# Reading a nanobody interface with the ATP synthase epsilon chain

The starting design is a 116-residue nanobody that lies across the beta strands of the ATP synthase epsilon chain from Betaproteobacteria, with its loops reaching toward the target's helical region. Every structure and binding effect described here is computed rather than measured.

Target sequence: MSIMQVEVVSSEQKIYSGEATFIVVPTVQGELGIYPRHEPIMSLVRPGALRLTVPGEDKEVLVAVSGGVLEVQPDKVTVLADVAVRSAEMDRARAEEAKKAAEAGISQAKDDKALAEAHKVLAAAIAQLKTLDYIRSHKK

Starting nanobody: QLQLVESGGGLVQAGGSLRLSCTASGSVSSMGWFRQGPGKEREFVAYIFLDGSSTYYADSVKGRFTISRDNAKNTLYLQMNSLKSEDTAVYYCAARPPNSPATFVWGKGTRVTVSS

The two are predicted to dock like this:
């Protein structure tokens, strides 16, 4: 057994749907590496870089995930995230601006909906910055 | 402290319908349903993101189950149609608090038994 199906979804769309031979997920208990036919597990995702090894591809597929739920089944891995962004769509300056704005929004929030939105933006910005840091550290 | 209370479980004939409810005691950013069948691990069923009301379903329940929410009542629903014996499980409500996006709060569960 050499492949598994991976789905990464957010509130607006599927960000990734495809096959992988290995995936690394940032969980609240640390990074979790998953090969095909892994025993079923469910974990909480923390903001960070989701890394996929895709059959026939030399480069990892990288997705910044804001947090959420990881479900692992033997043939399928599902990540449910509030926000998920492919690495090609990320920009450090925008992520830093979003982080700063979200921090201000948390301090200024007037109700629970505004607070939830600000925390969502913050988590997404943190995940993108962590993913960009990973890219810088590992692509020489 | 956020608490989740499920209701609506019970015994139902195969092909039948049942609606589950989950009421939250406080604010949430997203909610969903998970289930654990006899001798199985807990698995994802359906999820809703409250900021856009977007929904997502496990493949095994697509077309049969509908997740929805009544914001005024702070209540999440799962409408389950065309039930099968493999849908027999304890169904758990889960929600993410708005200021802790990496955490989940879980309900105690409600039992659904589908008889043939």
């Amino acid at each position: 057994m050499s492949i598994m199906q991976v789905e990464v979804v957010s509130s607006e769309q599927k960000i990734y749907s495809g096959e992988a031979t290995f995936i690394v997920v940032p969980t609240v208990q640390g990074e979790l590496g998953i090969y095909p036919r892994h025993e079923p597990i469910m974990s909480l995702v923390r903001p960070g870089a989701l890394r996929l090894t895709v059959p026939g591809e030399d480069k990892e597929v990288l997705v910044a995930v804001s947090g959420g739920v990881l479900e692992v089944q033997p043939d399928k891995v599902t990540v449910l995230a509030d926000v998920a962004v492919r690495s090609a769509e990320m920009d450090r300056a925008r992520a830093e601006e979003a982080k700063k704005a979200a921090e201000a929004g948390i301090s200024q929030a007037k109700d629970d909906k505004a607070l939830a939105e600000a925390h969502k933006v913050l988590a997404a910005a943190i995940a993108q910055l962590k993913t960009l840091d990973y890219i810088r550290s590992h692509k020489k | 402290q956020l608490q989740l209370v499920e209701s609506g479980g019970g015994l139902v004939q195969a092909g039948g319908s049942l609606r589950l409810s989950c009421t939250a005691s406080g604010s949430v950013s997203s909610m969903g349903w998970f289930r654990q069948g006899p001798g199985k691990e807990r698995e994802f069923v359906a999820y809703i993101f409250l900021d856009g009301s977007s929904t997502y379903y496990a493949d095994s329940v697509k077309g049969r189950f509908t997740i929805s929410r009544d914001n005024a009542k702070n209540t999440l629903y799962l409408q389950m149609n065309s039930l099968k014996s493999e849908d027999t499980a304890v169904y758990y409500c889960a929600a993410r608090p708005p200021n802790s996006p990496a955490t989940f709060v879980w309900g105690k569960g409600t039992r659904v038994t589908v008889s043939s």

Numbering runs sequentially along each chain and follows no antibody scheme. Binder Phe44, Tyr47, Phe49 and Tyr56 gather around target Leu80, while binder Phe34, Phe104 and Trp106 cover a hydrophobic patch made of target Met42, Leu44 and Val69. Salt bridges join binder Asp51, Asp59 and Arg96 to target Lys120, Lys76 and Asp82, respectively.

Each variant is made from the best design so far, called the parent, and compared with it.

## Tyr56Trp

Binder Tyr56 hydrogen-bonds to target Glu7 and rests against Val9, Thr78 and Leu80. The model says Tyr56Trp weakens the interface, so the starting design remains the parent.

The variant has no reliable pose from which to read contacts. My inference is that the larger indole fits poorly and cannot put a donor where the tyrosine hydroxyl sits.

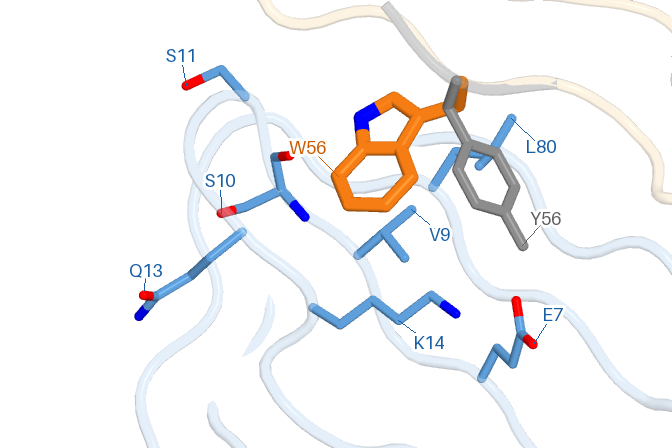
Tyr56Trp laid onto the parent's pose near target Glu7, Val9 and Leu80, with the old side chain gray, the new one orange and target residues blue. In every panel, a dashed line is a polar contact in that particular model; the text counts only contacts that most of the models share.

## Asp51Ser

Binder Asp51 forms a salt bridge with target Lys120. The Asp51Ser variant is predicted to bind about as tightly as the parent and is not carried forward.

Ser51 hydrogen-bonds to target Glu117 and Lys120. The pose shifts, with binder Tyr47 moving from target Leu80 to Val69 and binder Phe44 losing its backbone hydrogen bond to target Glu71. A neutral polar group seems able to stand in for the charge.

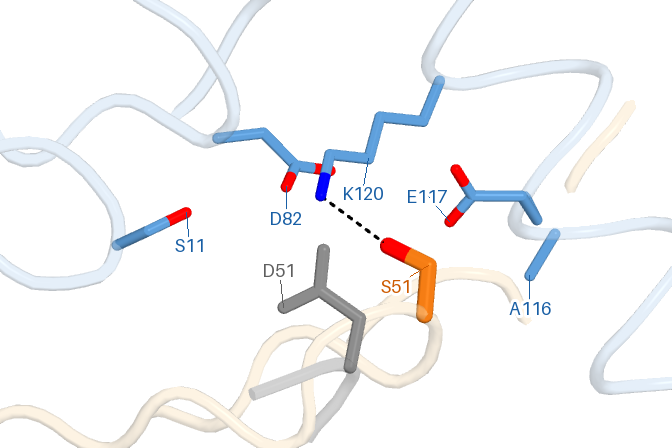
Asp51Ser beside target Ala116, Glu117 and Lys120.

## Tyr56Leu

Leucine replaces the binder tyrosine that bonds to target Glu7 and covers Val9, Thr78 and Leu80. In the presence of Tyr56Leu, predicted binding appears diminished, and the parent stays.

The model cannot place this variant with confidence. Leucine is hydrophobic but has neither a flat ring nor a hydroxyl, which suggests that a greasy side chain alone is insufficient here.

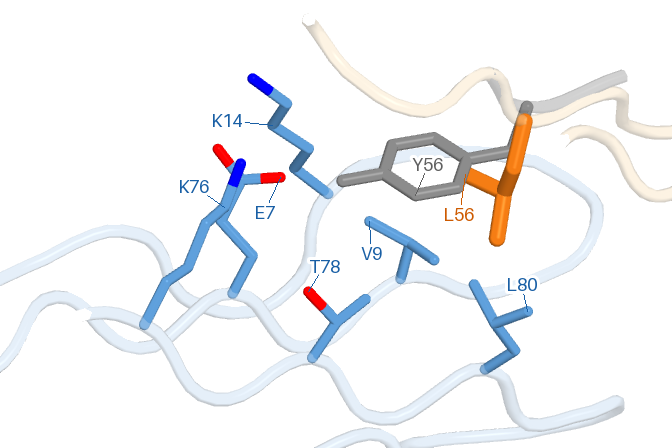
Tyr56Leu overlaid on the parent's pose, with target Glu7, Val9, Thr78 and Leu80.

## Phe49Leu

Binder Phe49 lies against target Ser10, Ser11, Leu80, Ala81 and Asp82. For the Phe49Leu variant, computed affinity falls relative to the parent, so phenylalanine stays.

No dependable pose emerges. The phenyl ring spans neighbouring stretches of the target chain, and leucine probably offers too little flat surface to do the same.

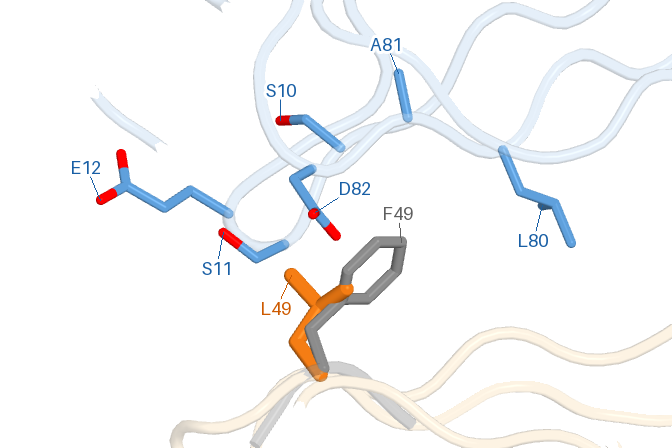
Phe49Leu placed on the parent's pose among target Ser10, Ser11, Leu80 and Asp82.

## Ser54Asn + Arg96His + Pro98Leu

Binder Ser54 hydrogen-bonds to the backbone of target Ser11. Binder Arg96 lies over target Gly67 and Gly68 and pairs with Asp82, while binder Pro98 touches target Ala116. If I had to sum up the prediction for this set in a word, it'd be neutral. The parent is unchanged.

In a shifted pose, Asn54 touches target Ser11 without the hydrogen bond, and His96 bonds to the backbone of target Val45. Leu98 meets target Leu115, Ala116 and His119, with a backbone hydrogen bond to the last. Gains on the helix may offset losses elsewhere, but the edits cannot be judged separately.

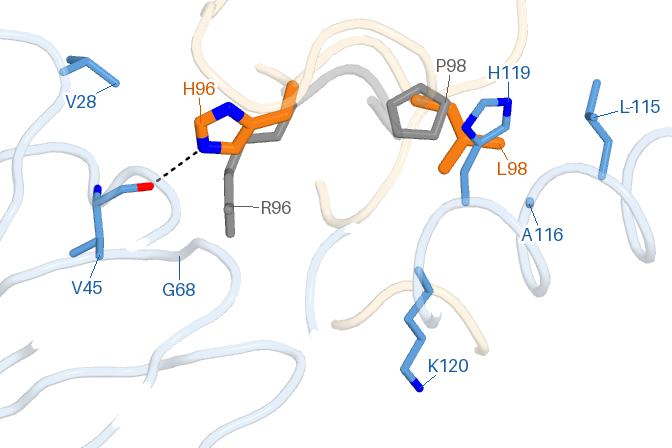
Arg96His and Pro98Leu near target Val45, Gly68, Ala116 and His119, with the parent laid onto the variant's pose.

## Phe49Asp

This edit puts a short acid in place of the binder ring that spans target Ser10, Ser11 and Leu80 through Asp82. The model says Phe49Asp weakens the interface, and it is dropped.

The variant's placement is uncertain. Besides losing the ring, it would bring a carboxylate close to target Leu80 and Asp82, likely paying for both desolvation and charge repulsion.

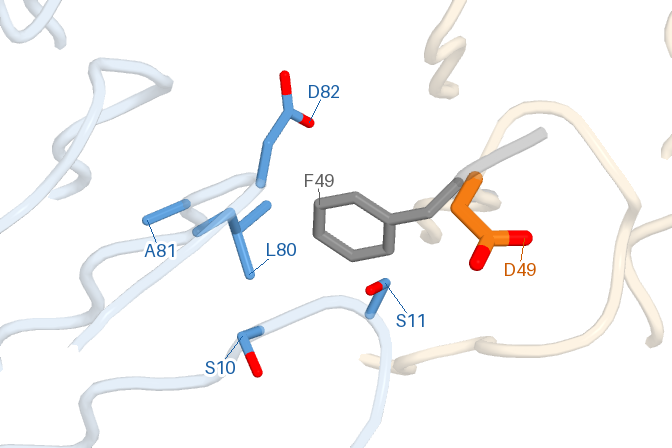
Phe49Asp superposed on the parent's pose beside target Leu80, Ala81 and Asp82.

## Phe104Gly

Binder Phe104 covers target Leu44 and Val69. The prediction is that Phe104Gly probably binds less tightly than the parent, which is retained.

There is no trustworthy pose to inspect. Glycine removes the side chain and loosens the backbone, and either could be costly at a hydrophobic patch.

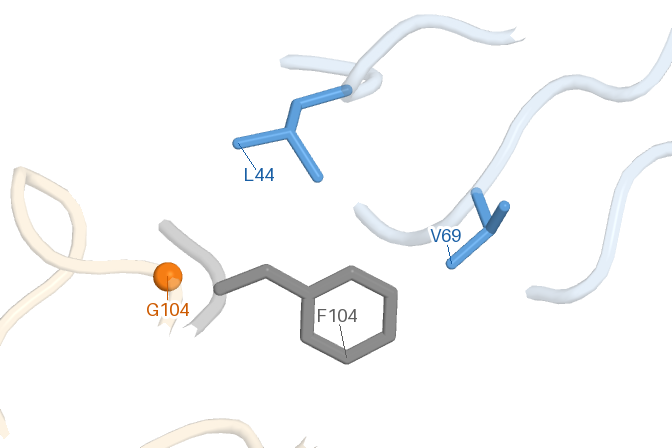
Phe104Gly laid onto the parent's pose opposite target Leu44 and Val69.

## Phe49Ile

Isoleucine takes the place of binder Phe49 against target Ser10, Ser11 and Leu80 through Asp82. With Phe49Ile present, modelled binding appears diminished, so the parent stands.

The model settles on no convincing arrangement. Taken with leucine, this suggests that a branched aliphatic group cannot reproduce the broad face of an aromatic ring.

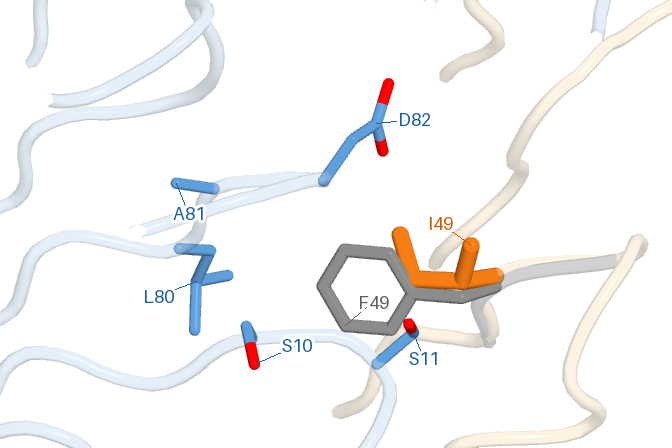
Phe49Ile overlaid on the parent's pose near target Ser10, Ser11, Leu80 and Ala81.

## Arg96Ile

Binder Arg96 rests on target Gly67 and Gly68 and makes a salt bridge with Asp82. For the Arg96Ile variant, predicted affinity rises, and it becomes the parent.

Ile96 has no consistent contact with the target. Elsewhere, binder Tyr47 gains target Val69, and binder Leu50 gains target Ala116 and Lys120. Binder Glu41 and Arg42 lose target Pro40 and Met42, respectively, and the backbone bond from binder Phe44 to target Glu71 disappears. The benefit may come indirectly from how nearby residues settle, since contacts at position 96 do not explain it.

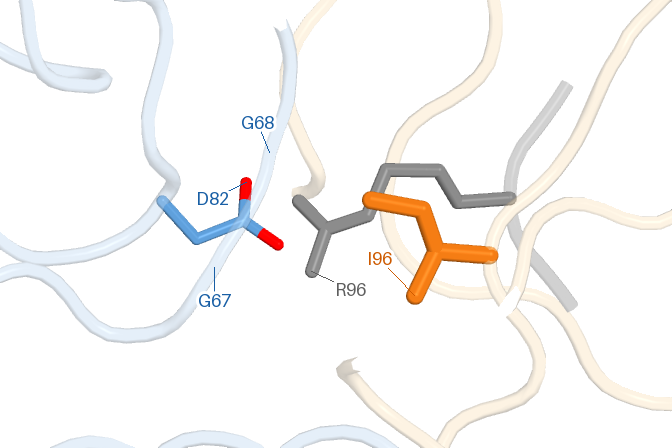
Arg96Ile with target Gly67, Gly68 and Asp82.

## Phe49Leu + Leu50Arg + Pro101Thr

In the Ile96 parent, binder Phe49 touches target Val9 as well as its earlier partners. Binder Leu50 meets target Ala116 and Lys120, and binder Pro101 meets target Ala123. Summed up briefly, the prediction is far worse, and the set is discarded.

No reliable pose is available. Phe49Leu is already unfavourable alone in the starting design, and Arg50 could repel target Lys120, but the loss cannot be apportioned among the edits.

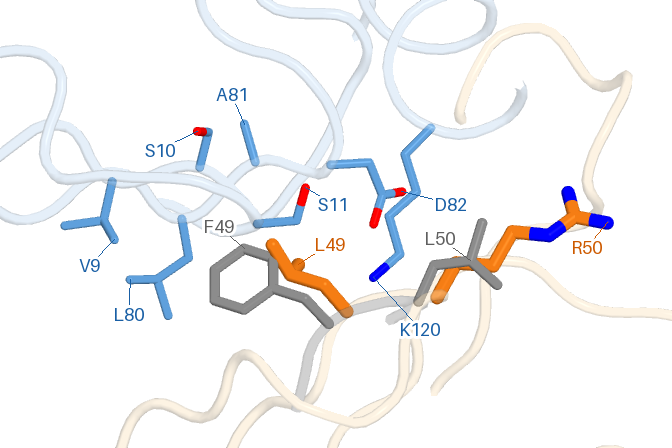
Phe49Leu and Leu50Arg near target Val9, Leu80, Asp82 and Lys120.

## Pro98Leu

Binder Pro98 now sits against target Ala116 and His119, with a backbone hydrogen bond to the histidine. The model says Pro98Leu weakens the interface, so the parent keeps proline.

The new contacts cannot be read with confidence. Proline may hold this loop in a shape that suits the Ile96 parent. Because leucine also appears in the earlier neutral combination, its effect may depend on its neighbours.

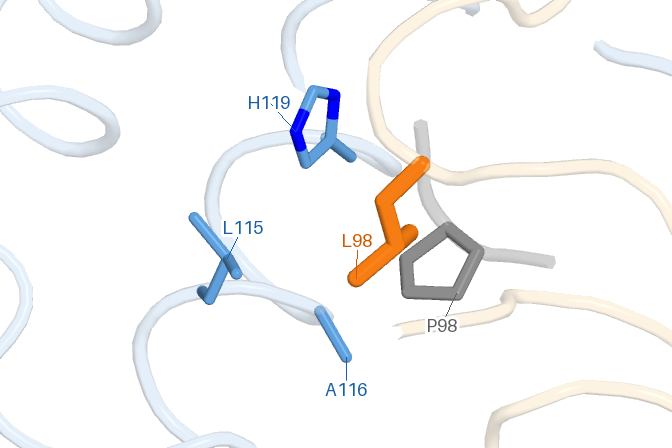
Pro98Leu beside target Leu115, Ala116 and His119.

## Tyr56Gln

Binder Tyr56 still bonds to target Glu7 and lies over Val9, Thr78 and Leu80. The Tyr56Gln variant is expected to bind far less tightly than the parent and is set aside.

Its pose is unresolved. Glutamine can donate hydrogen bonds but has no ring to cover the strand surface. Together with tryptophan and leucine, it points to a need for tyrosine's particular combination of shape and hydroxyl.

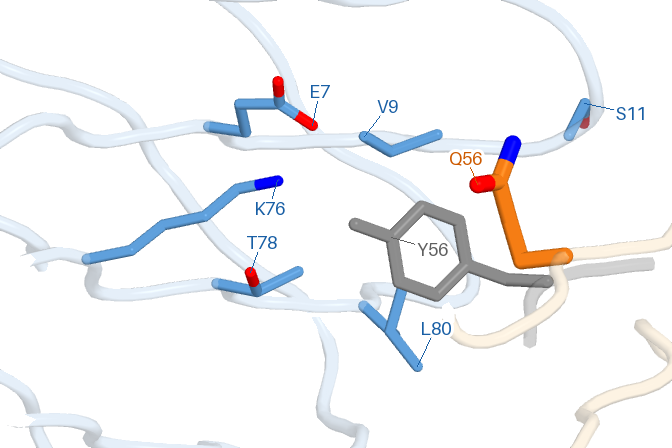
Tyr56Gln among target Glu7, Val9, Thr78 and Leu80.

## Phe49Tyr

This edit adds a hydroxyl to the binder ring that contacts target Val9 through Ser11 and Leu80 through Asp82. In the presence of Phe49Tyr, computed binding appears greatly diminished, and the parent stays.

The model finds no secure placement. Aromatic character is evidently not enough: a hydroxyl at the ring's tip may clash or become buried without a partner.

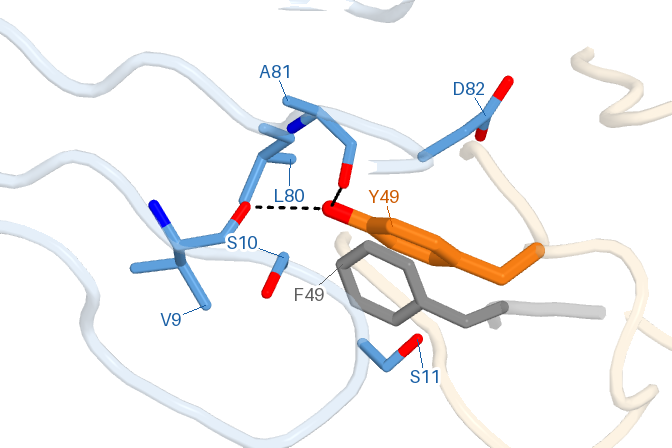
Phe49Tyr with target Val9, Ser11, Leu80 and Asp82.

## Tyr47Phe

Binder Tyr47 leans on target Val69 and Leu80. For the Tyr47Phe variant, predicted affinity falls, so tyrosine is kept.

Phe47 touches the same residues, although binder Phe34 loses its contact with target Val69. The hydroxyl might help position nearby side chains, but the contacts offer little explanation.

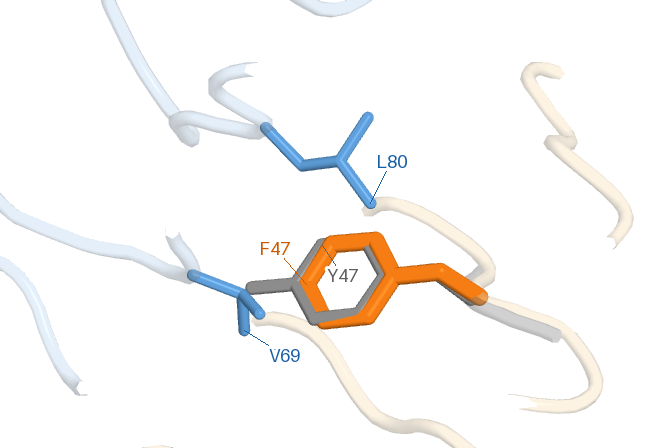
Tyr47Phe against target Val69 and Leu80.

## Ser29Leu + Ser30Tyr + Tyr47Asp

Binder Ser29 only grazes target Asp82, binder Ser30 hydrogen-bonds to it, and binder Tyr47 covers target Val69 and Leu80. My short summary of the prediction is much worse. None of these edits carries forward.

The variant cannot be positioned reliably. Asp47 would put a charge against hydrophobic side chains, and the bulkier replacements for the serines could crowd target Asp82. Any of them might contribute.

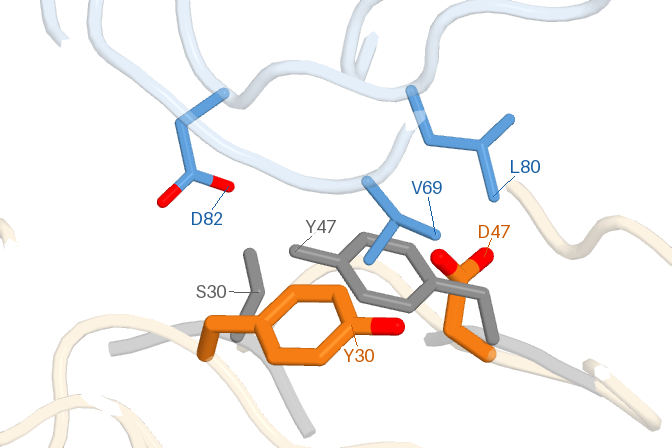
Tyr47Asp and Ser30Tyr laid onto the parent's pose near target Val69, Leu80 and Asp82.

## Phe49Trp + Ile96Arg + Pro98Leu

Binder Phe49 spans target Val9 through Ser11 and Leu80 through Asp82. Binder Ile96 has no lasting target contact, and binder Pro98 meets target Ala116 and His119. The model says this combination strengthens the interface, making it the new parent.

Trp49 keeps the old ring's partners except target Asp82 and hydrogen-bonds to the backbone of Ala81. The restored Arg96 touches target Gly68 and pairs with Asp82, while Leu98 rests on target Asp112 and Ala116.

The pose shifts, recovering the contacts of binder Glu41 with target Pro40, binder Phe44 with target Glu71 (the backbone bond), and binder Asp51 with target Lys120. Binder Ser27 and Ser30 lose their hydrogen bonds to the target, and binder Phe34 leaves target Val69.

The indole plausibly supplies both a broad face and a well-placed donor. Still, no edit earns the credit alone, and the earlier results at positions 96 and 98 suggest that context matters.

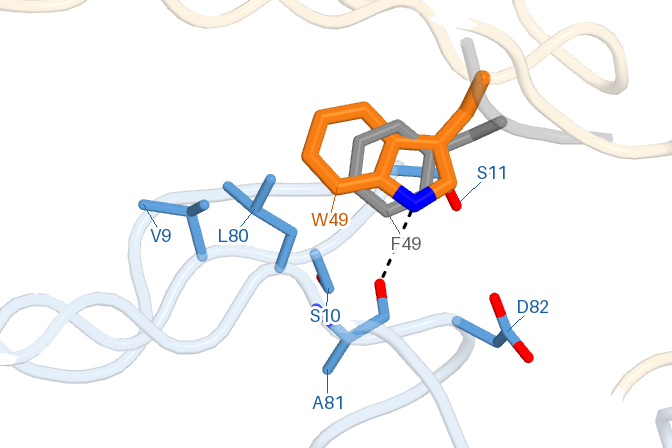
Phe49Trp among target Val9, Ser10, Ser11, Leu80 and Ala81.

## Asp51Gln

In this parent, binder Asp51 makes a salt bridge with target Lys120. The Asp51Gln variant is predicted to bind more tightly and is carried forward.

Gln51 holds target Lys120 through a hydrogen bond. A neutral amide may be cheaper to desolvate and more comfortable near target Glu117. Serine only breaks even in the starting design, so glutamine's reach or the changed background may also matter.

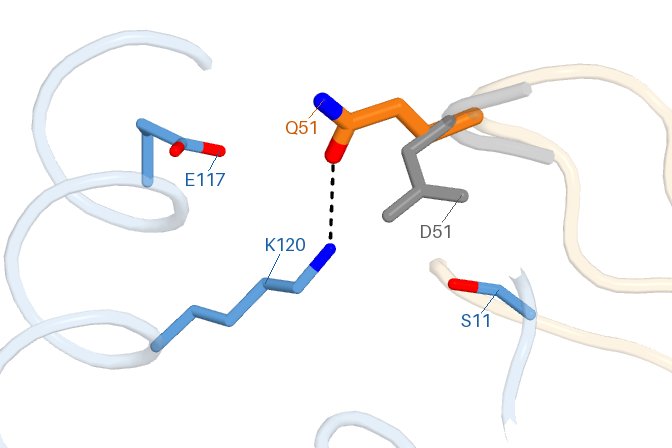
Asp51Gln near target Ser11, Glu117 and Lys120.

## The resulting design and the target's preferences

The best design is the start plus Phe49Trp + Asp51Gln + Pro98Leu. Its predicted binding is far better than the starting design's, with moderate confidence in the modelled interface.

Final sequence: QLQLVESGGGLVQAGGSLRLSCTASGSVSSMGWFRQGPGKEREFVAYIWLQGSSTYYADSVKGRFTISRDNAKNTLYLQMNSLKSEDTAVYYCAARPLNSPATFVWGKGTRVTVSS

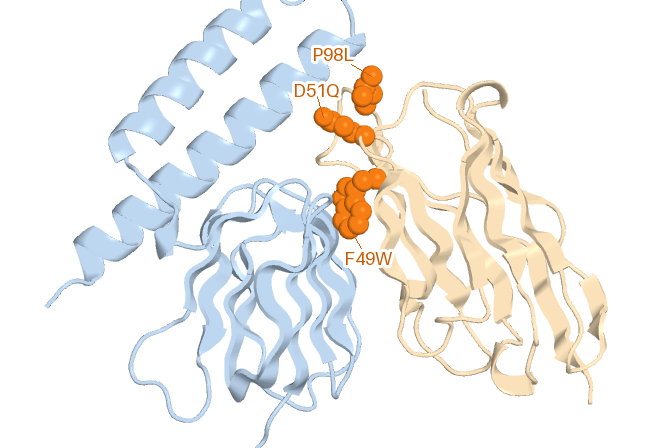
The whole final complex, with the target pale blue, the binder pale orange and the side chains that differ from the start as orange spheres.

The predictions favour an aromatic cluster around target Leu80, formed by binder Phe44, Tyr47, Trp49 and Tyr56. Tyrosine is preferred at 47 and 56 over every replacement tried. Position 49 suits phenylalanine or, alongside Arg96 and Leu98, tryptophan. Binder Phe104 is probably worth keeping over target Leu44 and Val69. Binder Phe34 and Trp106 cover target Met42, though they, like Phe44, are untested.

At the polar edge, the predictions favour neutral glutamine at binder position 51, facing target Lys120. Salt bridges are not automatically an advantage, and positions 96 and 98 are best judged together with 49. They argue against aliphatic residues or tyrosine at 49, against losing the tyrosine ring at 56, and against placing an acid in the aromatic cluster.